# A minibinder against the UPF0102 protein GCM10007877_21000

Our starting design is a 76-residue minibinder that rests its third and fourth helices on the target, the UPF0102 protein GCM10007877_21000 from Gammaproteobacteria. All structures and binding effects here are computed, and experiments might show something different.

Target: MFPPFKPSKPQKPSHPSPSKASNSSPSSSGQLAEQAAKVHLESQGLQWVNSNYRCKMGEIDLIMLDGNTLVFVEVRLRKRNHFATALESITPRKQQKIIKAAHRFLSQHPHFQHHNCRFDVIGMDYTSNKPCNIEWITSAFDAY

Starting design: MTLKEFAKKAEKLMGPLSKEAKKAYEFIASSEEEVSFNTILSKSLEAVELLSDEKDIKSFQKAFNFMYYLYVKENQ

Co-folded model of the target and the binder:
Amino acid sequence: MFPPFKPSKPQKPSHPSPSKASNSSPSSSGQLAEQAAKVHLESQGLQWVNSNYRCKMGEIDLIMLDGNTLVFVEVRLRKRNHFATALESITPRKQQKIIKAAHRFLSQHPHFQHHNCRFDVIGMDYTSNKPCNIEWITSAFDAY
Amino acid sequence: MTLKEFAKKAEKLMGPLSKEAKKAYEFIASSEEEVSFNTILSKSLEAVELLSDEKDIKSFQKAFNFMYYLYVKENQ
């Protein structure tokens, strides 16, 4: 059951934290990729909770529910010539930022503090000559 | 069903597109590839790069969203 209060992501007058973290808007392609990931996960039975959650510690592309499990999703759009998995493209530093942002989200949303949590990655590899390949890696990394 | 056929069906059901977004949409509606999540996404990623004005990009993104949800509805 989804809480009725507004998301923790203030879209309007919130101004950027003073951090040096990139706060640039996603490219038009990045926004399409995030939307495609959302629809894909919904077609698999997950429920959407929040998009583009940002805080001082980092950001999370998608937050979904898979039954009683809160799922923090990183979406990676990659052009051809990538040989590594989408997970391998995420540095340990980026993983830690995602984990910190997830902890912040939970502190702001007490309803979810009793849910199990996991971190998923969706990779999308595309070239102009063939269909985009979508890779969904569940429990891609741990919050230890 | 081809992406061309699907995109033309979806266009009849969606609201109006900006002039430039419609041109980008026609790029998708010219594809003979079989419709799927992946072909809708790949052609849309190519098409959106043809646009530079944010108004047109937002118009196209709405069309993309409509196509994707329509595809899910029809292929559950």
């Amino acid at each position: 059951m989804f809480p009725p209060f507004k998301p923790s992501k203030p879209q309007k007058p919130s101004h950027p934290s003073p951090s040096k973290a990139s706060n640039s808007s996603p490219s038009s392609s990045g926004q399409l990729a995030e939307q495609a990931a959302k629809v894909h996960l919904e077609s698999q039975g997950l429920q959407w909770v929040n998009s583009n959650y940002r805080c001082k510690m980092g950001e999370i592309d998608l937050i979904m529910l898979d039954g009683n499990t809160l799922v923090f999703v990183e979406v990676r759009l990659r052009k051809r010539n990538h040989f590594a998995t989408a997970l391998e493209s995420i540095t340990p530093r980026k993983q830690q930022k995602i984990i910190k942002a997830a902890h912040r989200f939970l502190s702001q949303h007490p309803h979810f503090q009793h849910h199990n949590c996991r971190f998923d990655v969706i990779g999308m590899d595309y070239t102009s000559n063939k269909p985009c390949n979508i890779e969904w890696i569940t429990s891609a990394f741990d919050a230890y | 069903m081809t992406l061309k056929e699907f995109a033309k069906k979806a266009e009849k059901l969606m609201g109006p597109l900006s002039k430039e977004a419609k041109k980008a949409y026609e790029f998708i509606a010219s594809s003979e590839e079989e419709v799927s999540f992946n072909t809708i996404l790949s052609k849309s990623l190519e098409a959106v790069e043809l646009l530079s004005d944010e108004k047109d990009i937002k118009s196209f993104q709405k069309a993309f969203n409509f196509m994707y949800y329509l595809y899910v509805k029809e292929n559950q």

From binder helix 3, L41 and L45 reach a largely nonpolar patch between the target's helix and strands, while N38 hydrogen-bonds to the backbone of target C132. Binder helix 4 follows the target's helix, from I57 beside target S28 to V72 beside target S43. Mutations always refer to the binder, and each mutant is made from the running best.

## Along the target's helix

Q: Binder T39 touches target P131, F64 lies against target L32, Q35 and A36, and N65 meets target Q35. Is T39L/F64H/N65E harmful or helpful?

A: Helpful, the prediction says, and it becomes the running best. H64 stays against target L32 and hydrogen-bonds to target Q35, E65 forms a salt bridge with target K38, and L39 only grazes target P131. Binder F37 also gains contact with target A36 and V39. The new polar pairings may explain the gain, though no mutation is tested alone.

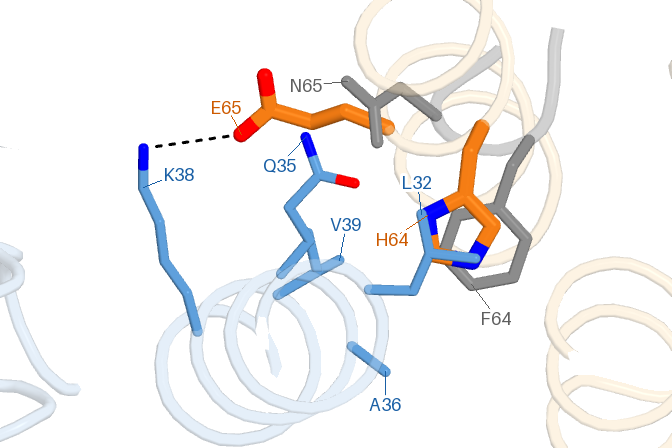
F64H and N65E, with old side chains gray and new ones orange, beside target L32, Q35 and K38 in blue. Dashes in these pictures mark polar contacts in a single prediction; the description keeps to bonds found in a majority of the models.

Q: Binder L45 sits among target S29, L32, L77 and Y126, and F60, on helix 4, touches target L32. How would L45W/F60D change engagement with the target?

A: It greatly weakens predicted engagement, leaving no reliable bound arrangement. Tryptophan may be too bulky for leucine's site, and aspartate would put a charge beside a nonpolar side chain.

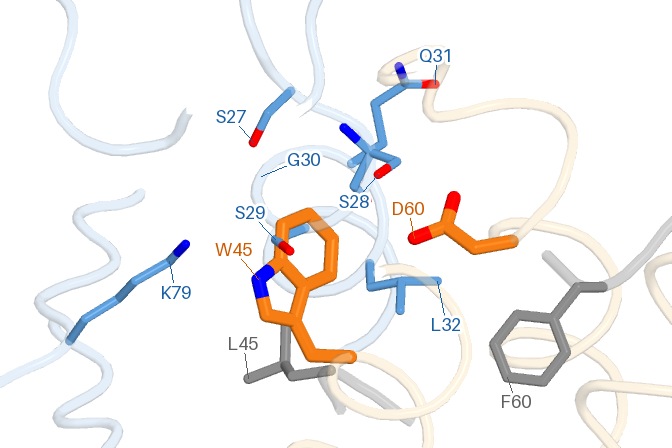
L45W and F60D, overlaid on the earlier pose, near target S29, L32 and K79.

Q: Binder F60 and Q61 touch target L32, Q61 hydrogen-bonds to target Q31, and Y69 lies on target V39 while hydrogen-bonding to target E42. Does F60Y/Q61Y/Y69R leave affinity intact?

A: No, predicted affinity drops. Both new tyrosines touch target L32, and Y61 trades the bond to target Q31 for one to the backbone of target S28. R69 forms a salt bridge with target E42 but also approaches target K38, where repulsion may offset that benefit.

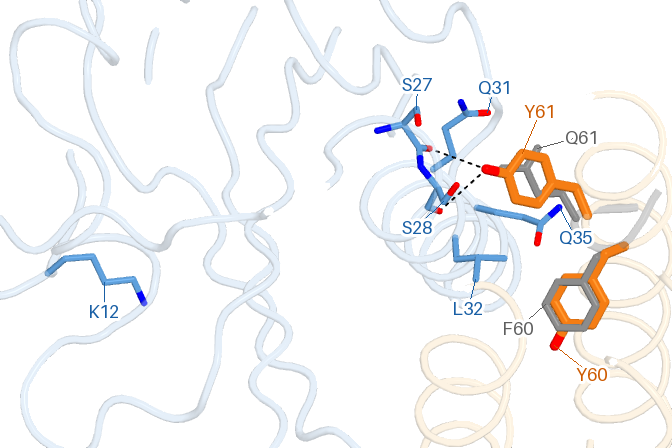
Q61Y and F60Y near target S28, Q31, L32 and Q35.

## Between the target's helix, strands and loops

Q: Besides its hydrogen bond, binder N38 touches target P131, C132 and I134, while Y69 meets target V39 and E42. Does N38H/Y69F show enhanced affinity over the running best?

A: No, computed affinity is sharply diminished. H38 still touches target C132 and I134 but loses the hydrogen bond. F69, lacking the hydroxyl that could bond to target E42, holds no lasting contact, and binder V72 leaves target S43. Either lost bond could matter.

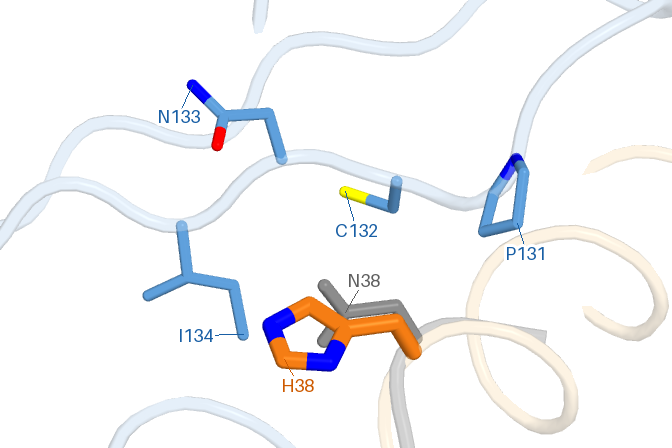
N38H beside target P131, C132 and I134.

Q: Binder L41 nestles among target A36, M124, C132 and I134, and V72 touches target S43. Would L41Y/V72Q be expected to raise or lower binding?

A: Lower it, most likely, and by a lot. The mutant cannot be placed with confidence, so we can only infer that tyrosine's ring and hydroxyl fit poorly in this nonpolar hollow. V72Q may contribute too.

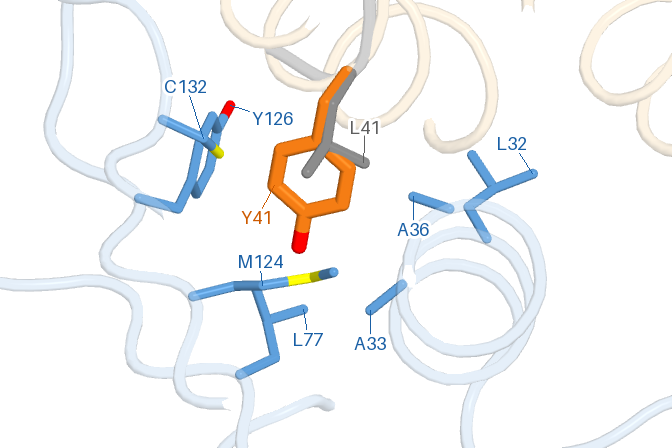
L41Y, overlaid on the earlier pose, among target A36, M124 and C132.

Q: Take those two positions again, along with binder H64, which touches target L32 and hydrogen-bonds to target Q35. Is L41Y/H64Y/V72K harmful or helpful?

A: Very harmful to predicted binding, again with no dependable complex. Suspicion falls on the shared L41Y, although both mutants also replace V72, and Y64 could add crowding.

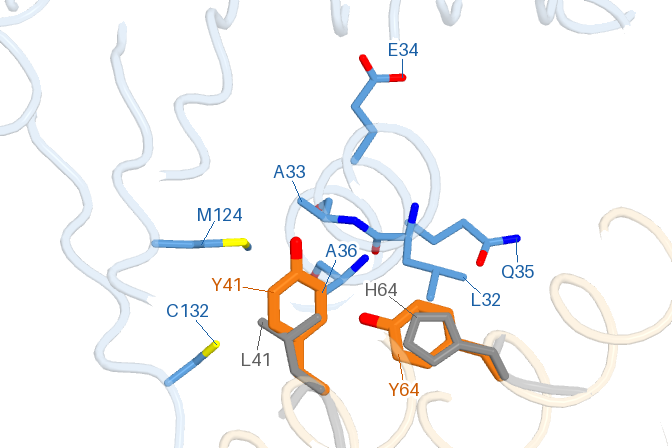
L41Y and H64Y, overlaid on the earlier pose, near target L32, Q35, A36 and M124.

Q: Binder F37 covers target A36, V39, H40 and I134, S42 hydrogen-bonds to the target backbone at K130 and C132, and E65 pairs with target K38. How would F37Y/S42P/E65P change engagement?

A: It weakens modelled engagement severely, and no clear binding mode emerges. Proline lacks the backbone NH used in helical hydrogen bonds, so one in each contact helix may distort both, besides removing two polar side chains.

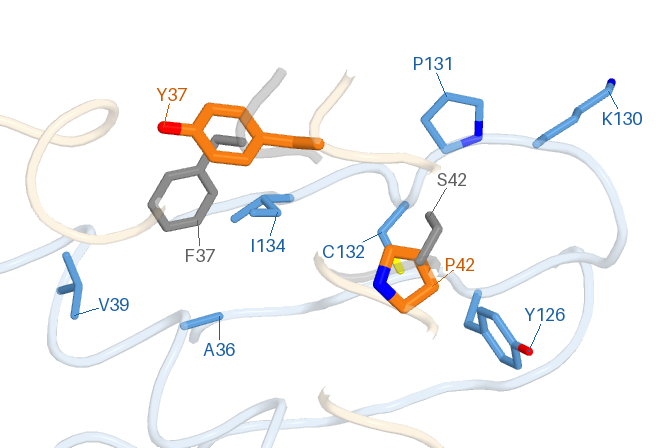
F37Y and S42P, overlaid on the earlier pose, near target V39, K130, C132 and I134.

Q: Binder E46, on helix 3, leans on target Y126, while E54, on helix 4, has no regular target partner. Does E46M/E54S leave affinity intact?

A: No, predicted affinity falls. M46 touches target S128 instead, and S54 also lacks a partner. Losing the Y126 contact or the negative charges might matter, but the contacts do not settle it.

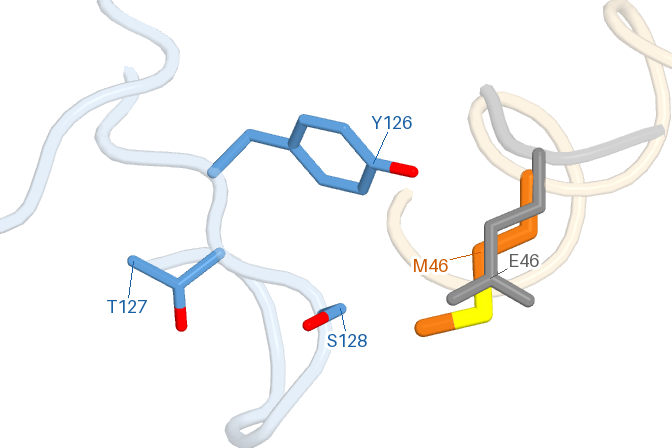
E46M beside target Y126, T127 and S128.

Q: Binder F37 spans the target's helix and I134, L45 reaches target L32 and L77, and both L45 and E46 touch target Y126. Does F37N/L45F/E46F show enhanced affinity over the running best?

A: No, predicted affinity is much diminished, and the binder's placement is uncertain. Plausibly, nonpolar cover is lost at position 37 while two new rings crowd the area around target Y126.

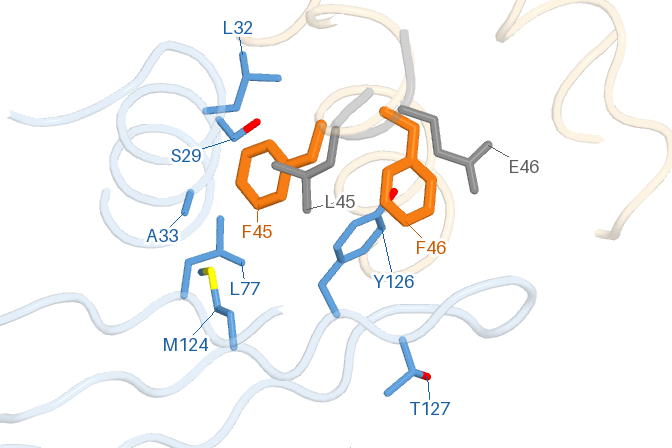
L45F and E46F, overlaid on the earlier pose, near target L32, L77 and Y126.

Q: Binder S42 rests on target P131 and bonds to the backbone on either side, whereas E54 makes no lasting contact. Would S42I/E54N be expected to raise or lower binding?

A: Lower it substantially, most likely, with no convincing complex predicted. Isoleucine is bulkier than serine and has no hydroxyl to offer the target loop, making S42I the likelier cause, though it is not isolated.

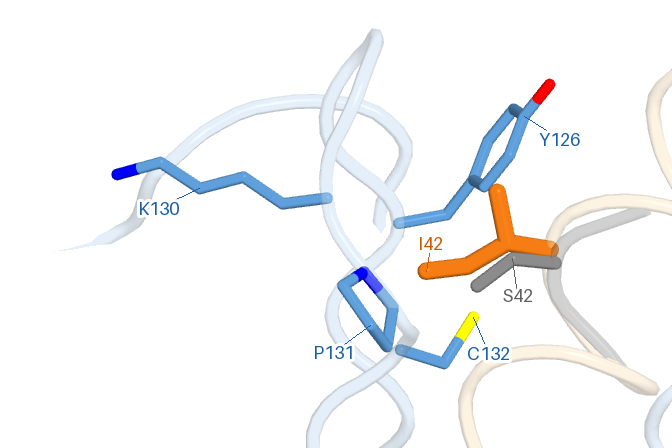
S42I, overlaid on the earlier pose, beside target K130, P131 and C132.

## Where both binder helices meet the target

Q: Binder Y68, on helix 4, lies against target A36 and V39, while E20, on helix 2, has no persistent target contact. Is E20N/Y68L harmful or helpful?

A: Very helpful, by prediction, and both mutations join the running best. L68 touches the same target residues, and N20 remains without a partner. Binder H64 shifts its hydrogen bond from target Q35 to the backbone of target L32, and both H64 and E65 now rest against target Q35. The smaller leucine may let the helices settle together, although a contribution from E20N cannot be excluded.

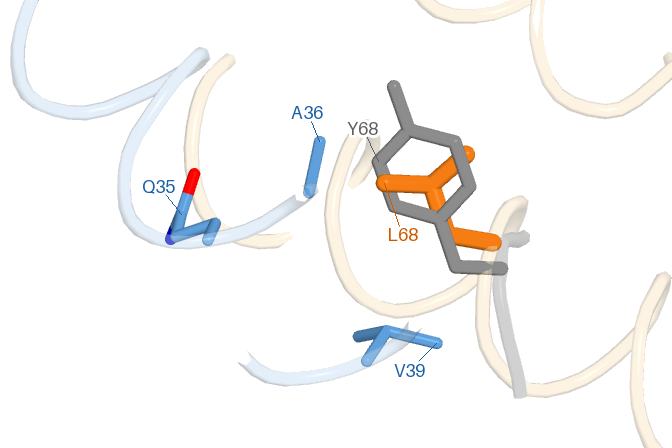
Y68L beside target Q35, A36 and V39.

Q: Binder L45 still meets target S29, L32, L77 and Y126, F60 just brushes target L32, and L68 covers target A36 and V39. How would L45M/F60Y/L68F change engagement?

A: It weakens predicted engagement greatly. M45 gains target A33 and C132 but leaves target L32, which Y60 now touches. F68 keeps leucine's partners, yet binder Q61 and H64 lose their bonds to the target backbone at S28 and L32. A ring at 68 may prop the helices apart, as tyrosine perhaps did, but the other mutations could also be responsible.

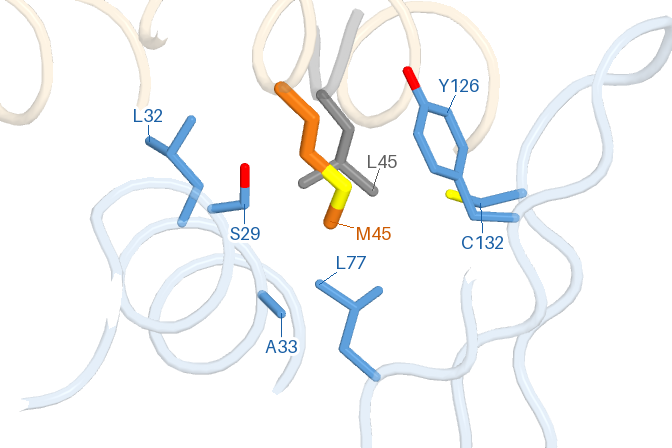
L45M among target S29, A33, L77, Y126 and C132.

Q: Consider binder L45 in that same site, together with I57, which touches target S28. Does L45E/I57V leave affinity intact?

A: No, computed affinity drops. E45 hydrogen-bonds to target S29 and keeps target L32 but loses target L77 and Y126, while V57 still reaches target S28. The new bond probably cannot repay the cost of putting a charge in nonpolar surroundings.

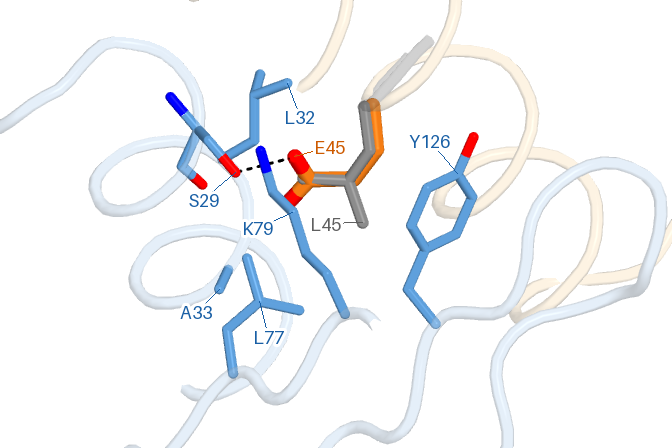
L45E near target S29, L32, L77 and Y126.

Q: Binder F37 covers target A36, V39, H40 and I134, while E65 and Y69 bond to target K38 and E42, respectively. Does F37D/E65F/Y69L show enhanced affinity over the running best?

A: No, modelled affinity is greatly diminished, with no trustworthy pose. The chemistry seems mismatched: aspartate faces a mostly nonpolar patch, while two charged target residues receive nonpolar neighbours.

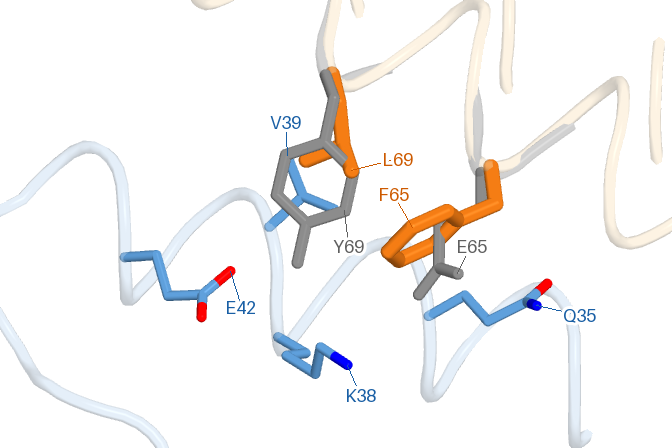
E65F and Y69L, overlaid on the earlier pose, near target K38, V39 and E42.

Q: Start again from binder F37, E65 and Y69, with those same partners. Would F37P/E65Q/Y69F be expected to raise or lower binding?

A: Lower it steeply, the prediction suggests. Neither P37 nor F69 keeps a stable contact, and Q65 touches target Q35 without the salt bridge. Binder V72 leaves target S43, as in the other mutant containing Y69F, hinting that tyrosine's hydroxyl helps secure this end of helix 4.

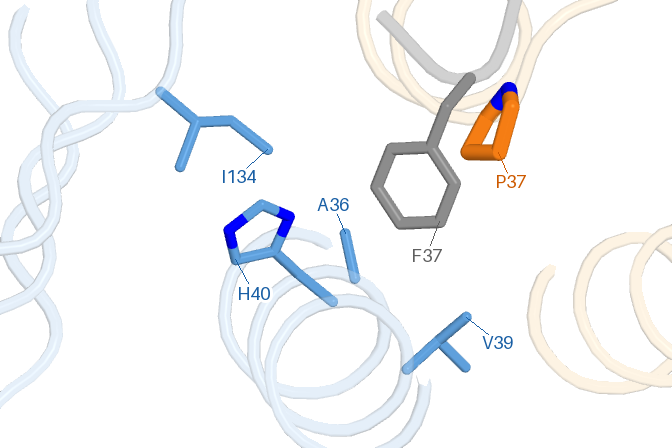
F37P near target A36, V39, H40 and I134.

Q: Binder N38 bonds to the backbone of target C132, and L41 sits among target A36, M124, C132 and I134. Is N38I/L41K harmful or helpful?

A: Strongly harmful to predicted binding, and the complex is left ill-defined. Isoleucine's side chain cannot make that hydrogen bond, and lysine would probably bury an unpaired charge.

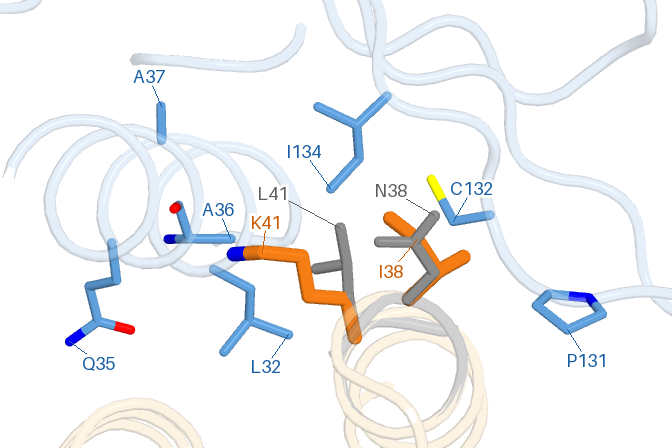
L41K and N38I, overlaid on the earlier pose, near target A36, C132 and I134.

## The whole interface

The best design overall carries E20N/T39L/F64H/N65E/Y68L. Its interface is confidently modelled, and it is predicted to bind far better than the start.

Final design: MTLKEFAKKAEKLMGPLSKNAKKAYEFIASSEEEVSFNLILSKSLEAVELLSDEKDIKSFQKAHEFMLYLYVKENQ

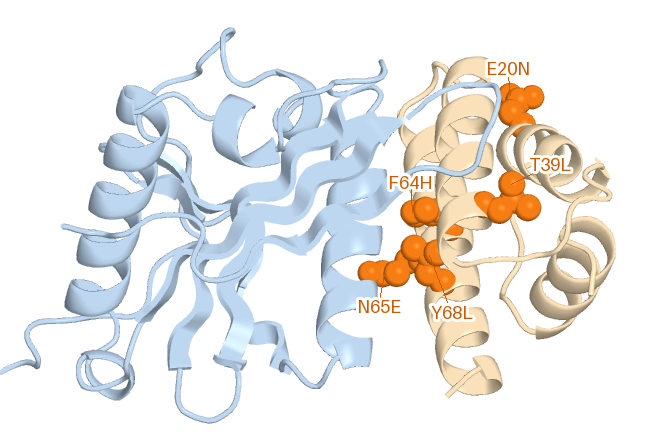
The final complex, with the target pale blue, the binder pale orange and side chains that differ from the start as orange spheres.

So what does this target want? Every mutant combines mutations, so preferences at single positions remain inferences. On binder helix 3, the predictions favor phenylalanine at 37 and leucines at 41 and 45 for the nonpolar surface. Beside them, small polar N38 and S42 bond to the backbone of target C132, E46 rests on target Y126, and E49 pairs with target K79.

On binder helix 4, they favor hydrogen-bonding Q61 and H64, an acid at 65 for target K38, leucine rather than a ring at 68, and tyrosine at 69 for target E42. They disfavor rings or charges at 41 and 45, prolines in the contact helices, and side chains that give up the hydrogen bonds at 38, 42 and 69.